Interviewer: The target is an ArnR1-like winged helix-turn-helix domain-containing protein from Stygiolobus, possibly just one domain of it, and the binder is a 90-residue minibinder.

Target: MTKKRSTAEIIYSILNACRERTNKTKIMYASALNFAELKKYLDILVKSGYLKEENEGKNSYYVISESGNRLLQILEKYVHLLHEKEELESQLGDVLSKFRE

Starting design: MPEYSEEEKEIARSIIRILKENGVDLEIRKNGVIVRFEKDGEPIELVIDFKKKDSQEAFDMFSDVLQELLEKEGLSDDDVLLFFDILRNQ

A model of the two together, with the target as the first chain:
């Protein structure tokens, strides 16, 4: 099992996918969420004002709001720092593991 | 692996049937799907991998084709989402 993504990484993937108007199935692929997870995240992001939802008949479309775009800028920095931290931990892993044994 | 009701599985089977009736062939693979159809007389093959997540462009194209067909059939985008969820968890 690969490392589980943080909530921040998941939200980043969703907002990044919604930079341009898109639908749920394209967001699902981009975010790698299952059906139930995706619907939960989208509901929260819309209710919190980070995504705009546009319903056209039986279909829903999503696009990032102004506040969502500001959140996305924060998340881009956060995800970058997280990946740098993980890289450093990997480089230190051999040494640090010796002190845990 | 999520469990799906018989009703949910039937929705997925119906979508496969609709696609085939409209000239869109699906070859289901362990971690993906190959989609084959014609556009303007030219054969199109989309290779989608759900595990590697490197097929966004192909997936988007398939999603657009599917959405267009299913609107005519009266299916919702939740039905489409369920379909992809089932395909991914084969």

How does the design sit?

Designer: Mainly through its second and third helices. Helix 2 runs past the target's T25 and K26, with binder D64 forming a salt bridge to K26. Helix 3 covers the target's M28 and F35, and its D77 and D78 pair with the target's K24. The binder's third strand and following loop gather around target Y29, while another loop reaches target K58. All structures and effects here are computed by structure prediction, with nothing measured in a lab.

Each variant is compared with the parent, the best design so far. Mutations are always in the binder.

Interviewer: What does F50M do?

Designer: Predicted binding is about the same. This loop residue rests against the target's Y29 as either phenylalanine or methionine, so the contact apparently needs no aromatic ring. The parent keeps F50.

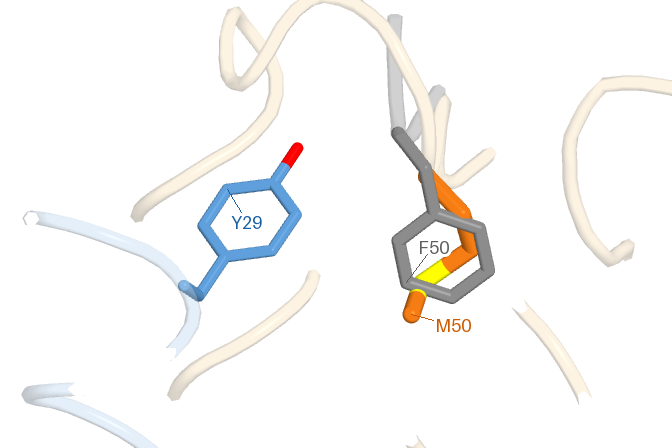
F50M beside target Y29, with the old side chain in gray, the new one in orange and the target in blue. Dashes in these pictures mark polar contacts in a single prediction; some don't hold up in repeat predictions, and the text doesn't count them.

Interviewer: And L81W with F84V, both in helix 3?

Designer: Predicted affinity decreases. In the parent, L81 nestles among the target's K24, M28, F35 and L38, and F84 meets T25 and M28. The variant has no reliable modelled placement. Tryptophan might crowd the site, or valine might fall short, but the pair doesn't separate those possibilities.

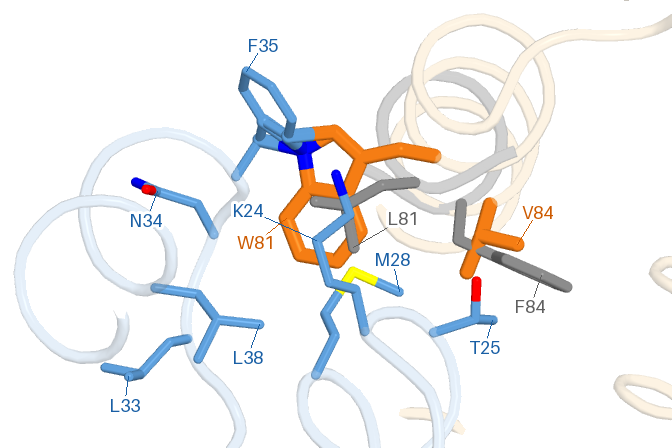
L81W and F84V, with target residues including K24, T25, M28, F35 and L38.

Interviewer: What about F59Y and S63H in helix 2?

Designer: Together they make predicted binding weaker. F59 normally lies against the target's T25 and Y29, and S63 against K26. Both replacements are larger, so crowding is conceivable, but the modelled complex is too uncertain to show where they go.

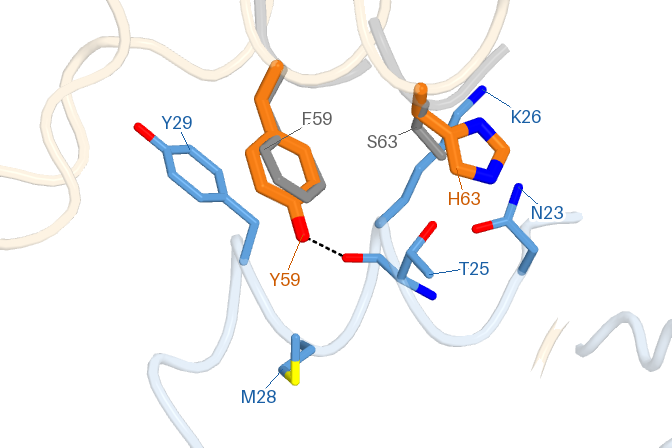
F59Y and S63H near target T25, K26 and Y29.

Interviewer: How does S76R fare?

Designer: Predicted affinity drops. The loop serine touches the target's K58, whereas arginine finds no consistent partner. Binder D77 also loses its backbone hydrogen bond with K58, though D78 gains contact with target F35. A positive charge beside that lysine may unsettle the loop.

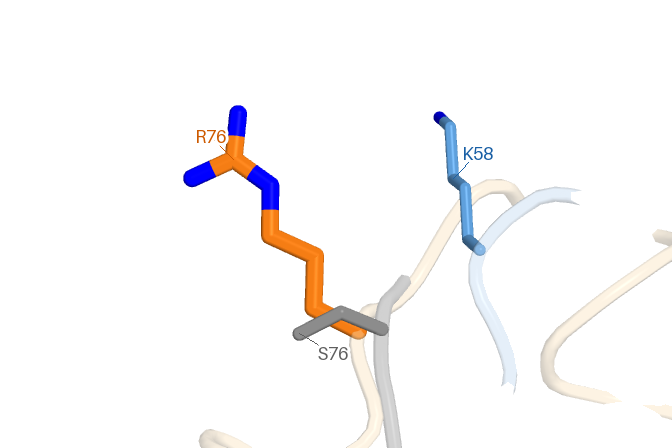
S76R and target K58.

Interviewer: Suppose E71D is combined with L82H.

Designer: Predicted binding hardly changes. In helix 2, the shorter aspartate gives up E71's hydrogen bond to the target's N59. In helix 3, histidine keeps leucine's contact with target F35, and binder D78 joins it there. The lost bond seems dispensable in this pairing, and neither mutation is kept.

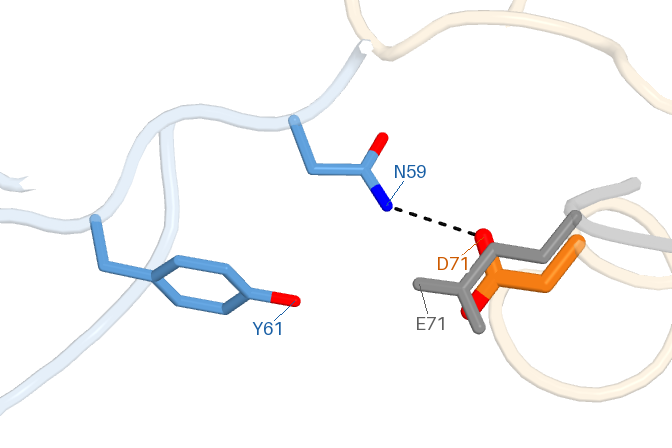
E71D with target N59 and Y61.

Interviewer: What happens with S63Q on its own?

Designer: Predicted affinity holds level. Serine touches only the target's K26, while glutamine also reaches T25 and hydrogen-bonds to N23. Binder F59 and D78 pick up target K26 and F35 respectively, and L81 loses K24. The added contacts bring no net benefit, so S63 stays.

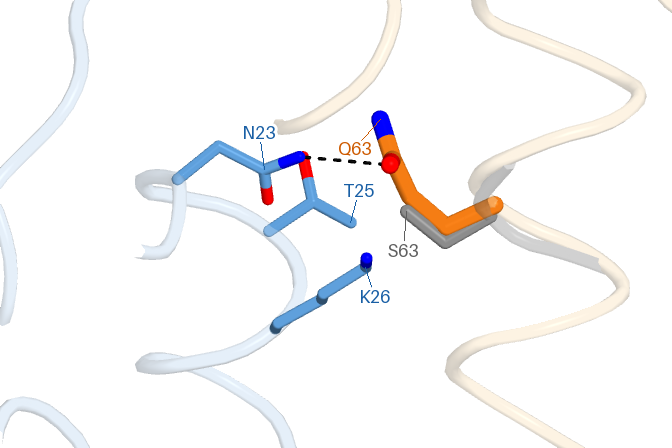
S63Q alongside target N23, T25 and K26.

Interviewer: And I48R, in the third strand?

Designer: Predicted binding is weaker. Isoleucine gives the target's Y29 a hydrophobic surface to lean on, and with arginine the model can't settle on how the proteins meet. A long, charged side chain probably suits this spot less well than a compact, nonpolar one.

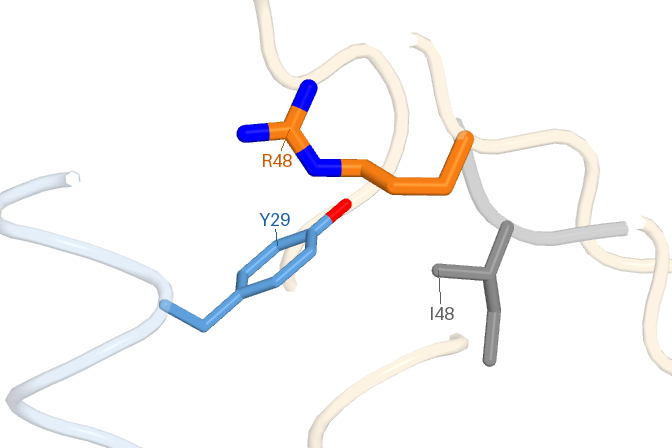
I48R next to target Y29.

Interviewer: What comes of D78S?

Designer: A decrease in predicted affinity. This helix 3 aspartate forms salt bridges with the target's K24 and K39, which serine only grazes. Binder S76 also slips off target K58. The likely cost is the loss of a negative charge facing those lysines.

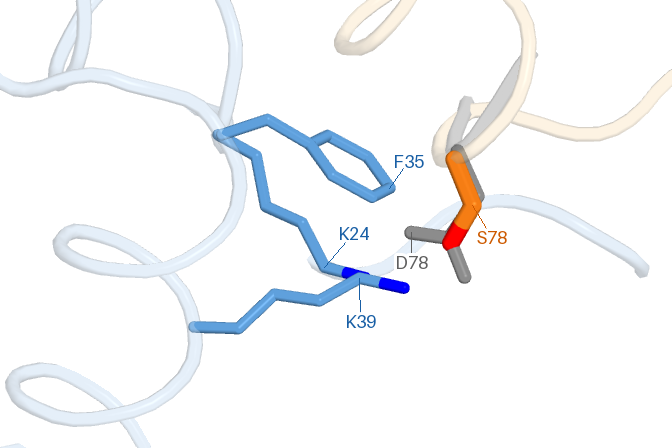
D78S with target K24, F35 and K39.

Interviewer: What does L81K do?

Designer: Predicted binding is much weaker, and no dependable arrangement emerges. Leucine sits among the target's hydrophobic M28, F35 and L38, with K24 alongside. Lysine would put a charge into that greasy patch, near another positive charge, which plausibly explains the result.

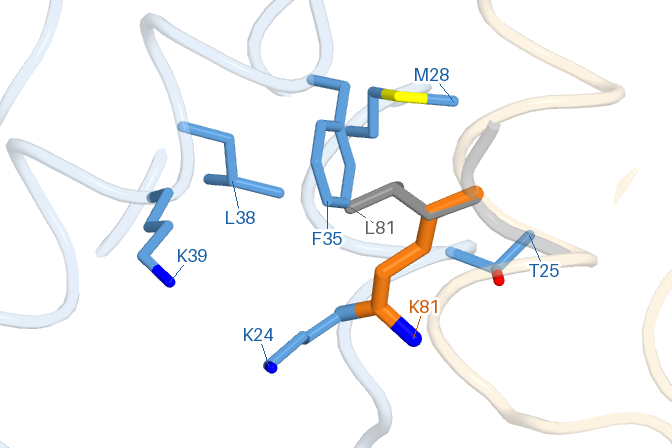
L81K among target K24, M28, F35 and L38.

Interviewer: And F50H together with L81G?

Designer: Predicted affinity is essentially unchanged. Histidine only skims the target's Y29, and glycine has little contact with T25, M28 or F35. Binder K53 loses target A32 and S55 loses its hydrogen bonds to Y29, while D78 gains F35. The contacts don't explain why so much loss is tolerated, but leucine's bulk appears unnecessary. The parent stands.

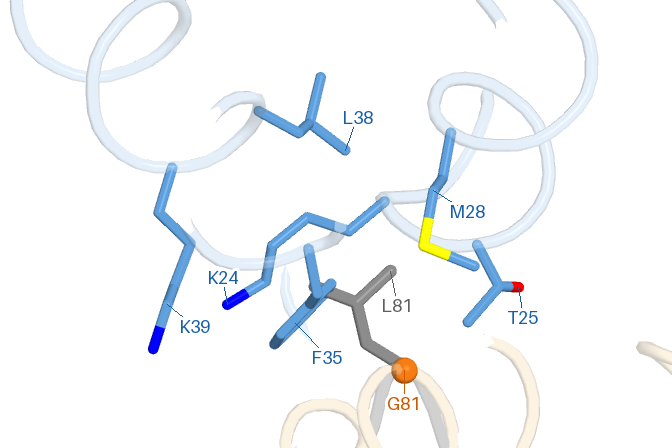
L81G with target K24, T25, M28 and F35.

Interviewer: How about E71L and L75F?

Designer: They leave predicted binding about where it was. Leucine can't make E71's hydrogen bond to the target's N59, and loop position 75 stays at the fringe of target K58 with either side chain. Both positions look peripheral, and neither mutation is adopted.

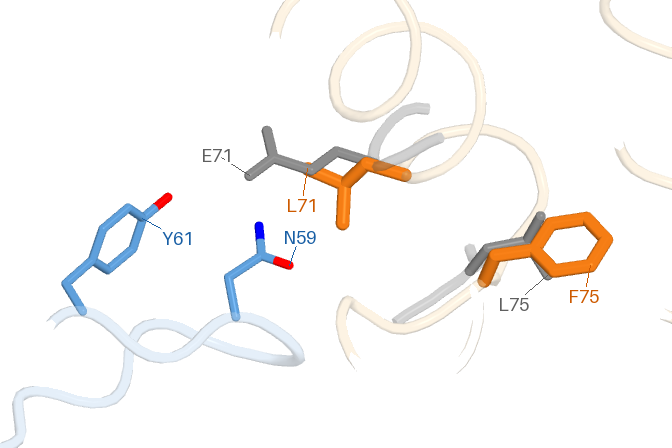
E71L and L75F, with target N59 and Y61.

Interviewer: What is the effect of L81A?

Designer: Predicted affinity increases, and this variant becomes the parent. Alanine gives up the target's M28 and L38 but keeps K24 and F35, and its backbone hydrogen-bonds to T25. Binder D78 gains F35. Elsewhere, S55 loses a hydrogen bond to target Y29, Q56 leaves A30 and S63 leaves K26.

My inference is that a small side chain lets helix 3 seat more comfortably. Alanine also favors a helix, unlike glycine, which might be why the glycine-containing variant only breaks even.

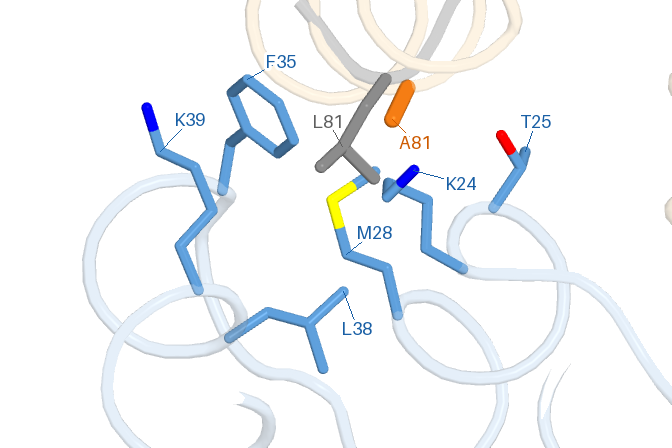
L81A amid target K24, T25, M28, F35 and L38.

Interviewer: On that parent, what does R88M do?

Designer: Predicted binding is stronger, so M88 is carried forward with A81. Near the end of helix 3, arginine hydrogen-bonds to the backbone of the target's L33. Methionine trades that for contact with target M28, and binder Q56 regains A30. A flexible, nonpolar side chain may suit M28 well enough to outweigh the lost bond.

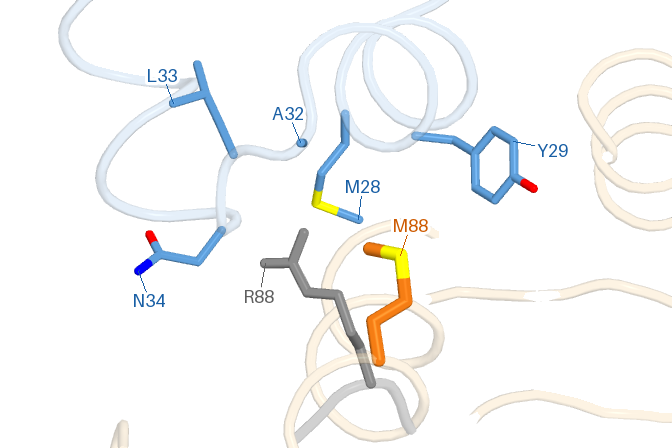
R88M near target M28 and L33.

Interviewer: What about K53A with D60P?

Designer: Predicted affinity falls sharply. In the parent, loop residue K53 lies along the target's Y29 and A32, and D60 touches K26. Those contacts largely vanish. Binder Q56 also loses Y29 and A30, and Q67 loses the hydrogen bond it now makes to target Y61. Proline could distort helix 2, but its effect can't be separated from that of shortening K53.

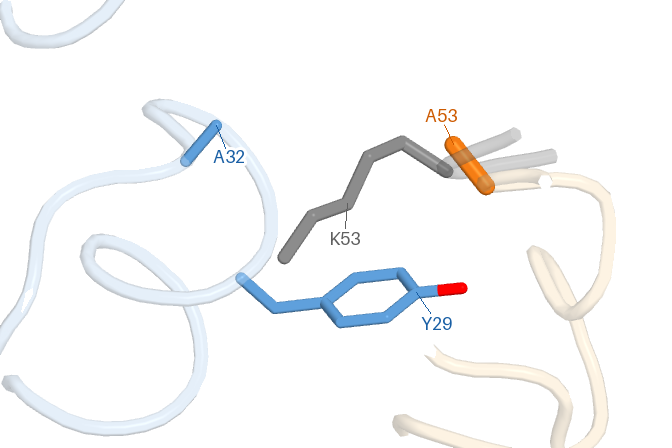
K53A with target Y29 and A32.

Interviewer: And D85S, in helix 3?

Designer: It weakens predicted binding. Serine keeps aspartate's contacts with the target's M28 and F35, including the hydrogen bond to F35's backbone, but loses N34. Binder K53 and M88 form new contacts with target Y29, while Q67, D77 and V80 lose interactions with Y61, N59 and T25 respectively. Aspartate may help hold the whole helix in position.

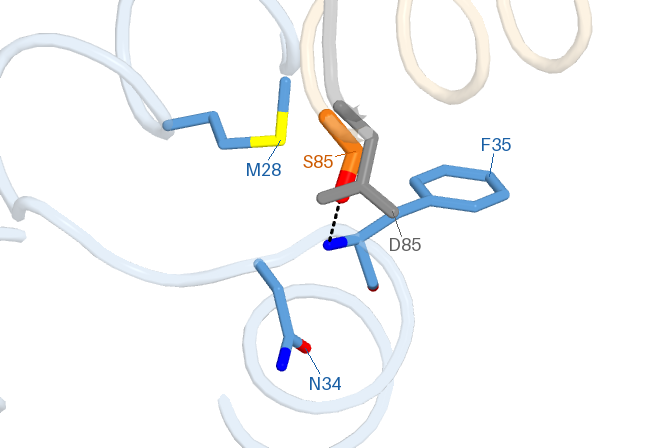
D85S facing target M28, N34 and F35.

Interviewer: What happens when Q56D and A81D come together?

Designer: Predicted binding is far weaker, with no trustworthy model of the complex. Q56, in helix 2, normally covers the target's Y29 and A30, and A81 fits against K24 and F35. Both mutations put a negative charge beside nonpolar surface, which could be costly, though either might be responsible.

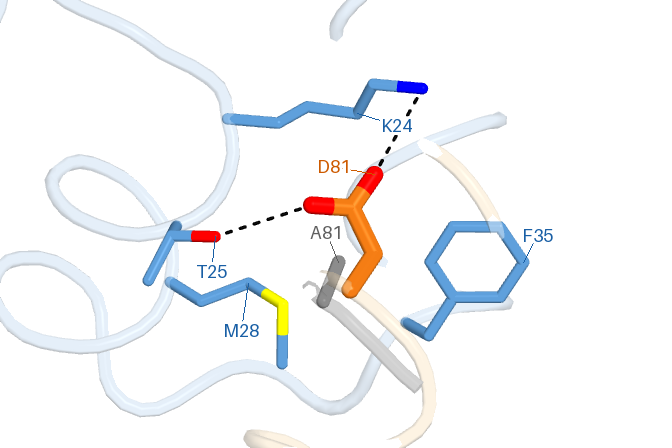
A81D with target K24, T25, M28 and F35.

Interviewer: How do S63V and F84M fare?

Designer: Predicted affinity rises, and both enter the parent. S63 has only a glancing hold on the target by this point, whereas valine sits against T25 and K26. Methionine preserves F84's contact with T25. Binder D54 gains a backbone hydrogen bond to target Y29, and Q56 bonds to the backbone of K26, while E71 lets go of N59. Valine may fit the nonpolar parts of threonine and lysine well, but the credit belongs to the pair.

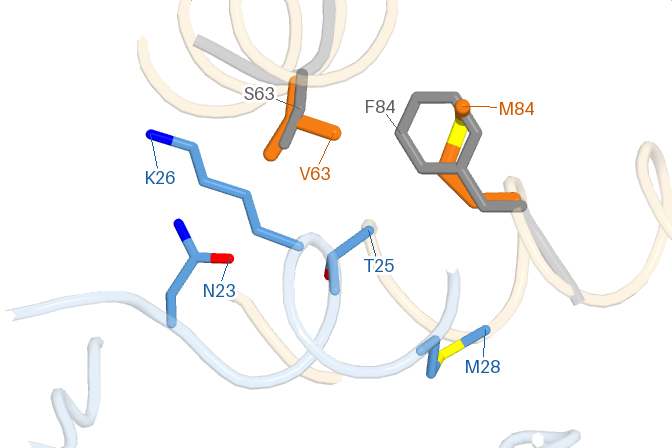
S63V and F84M around target N23, T25, K26 and M28.

Interviewer: What does D77Y do?

Designer: Predicted binding is weaker. At the start of helix 3, aspartate forms a salt bridge with the target's K24, touches N59 and hydrogen-bonds to the backbone of S60. Tyrosine engages N59 and Y61 but abandons K24 and S60. Binder L82 gains target F35, while Q67 loses its bond to Y61, V80 leaves T25 and A81 leaves K24. The ring's new contacts apparently can't replace a well-placed charge.

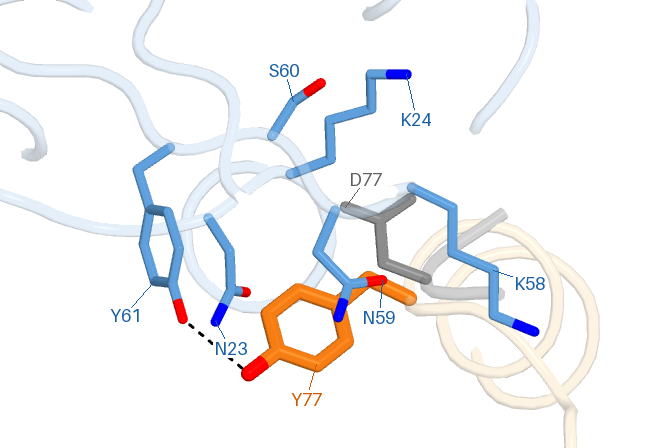
D77Y with target K24, N59, S60 and Y61.

Interviewer: And Q56N combined with V63S?

Designer: Predicted affinity decreases a great deal. The shorter asparagine loses glutamine's hydrogen bond to the target's K26 backbone and its contact with A30, and scarcely reaches Y29. Serine keeps K26 but loses T25. Binder D54 and S55 lose backbone bonds to Y29, and Q67 its bond to N23. New contacts from K53 and M88 to Y29, and from E71 to N59, don't compensate. Earlier parents tolerate serine at 63, which casts suspicion on Q56N without isolating it.

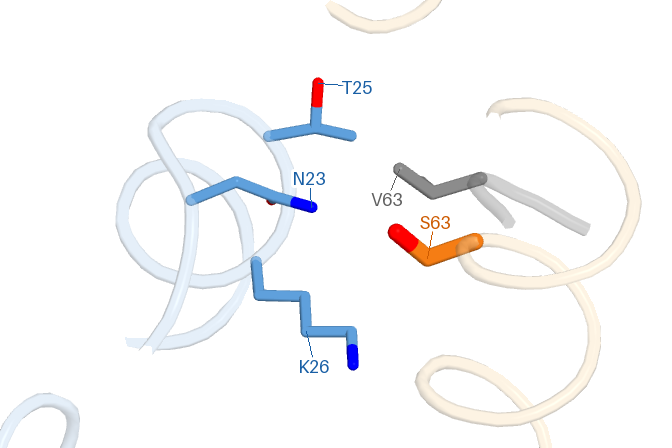
V63S beside target N23, T25 and K26.

Interviewer: Which design comes out best overall?

Designer: The one carrying S63V, L81A, F84M and R88M. Its modelled interface is confident, and its predicted binding is much stronger than the starting design's.

Final design: MPEYSEEEKEIARSIIRILKENGVDLEIRKNGVIVRFEKDGEPIELVIDFKKKDSQEAFDMFVDVLQELLEKEGLSDDDVALFMDILMNQ

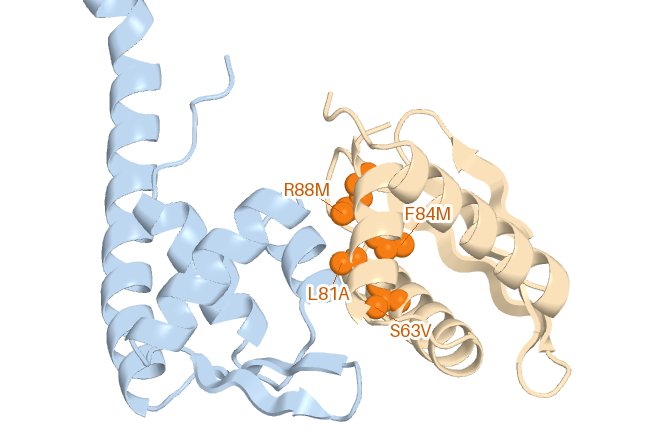
The whole final complex, with the target in pale blue, the binder in pale orange and the side chains that differ from the start as orange spheres.

Interviewer: So what does this target want from a binder?

Designer: The predictions favor a close, largely nonpolar fit over the target's T25, M28, Y29 and F35, bordered by acidic residues facing its lysines.

On binder helix 3, that means small alanine at 81, methionine at 88 against target M28, and aspartates at 77 and 78 toward K24. Aspartate is also preferred over serine at 85, beside N34 and F35. Valine at 63 and methionine at 84 are favored as a pair around T25.

Around target Y29, the predictions favor hydrophobic I48, and the best design retains F59, K53 and Q56, although those three are only changed in pairs. Its D64 keeps the salt bridge to target K26. Binder positions 50, 71, 75 and 82 look more forgiving.

The predictions argue against arginine at 48 or 76, lysine at 81, and giving up the aspartates on helix 3. On the weaker evidence of paired mutations, they also discourage tryptophan or aspartate at 81, a shorter side chain at 56 and proline within helix 2.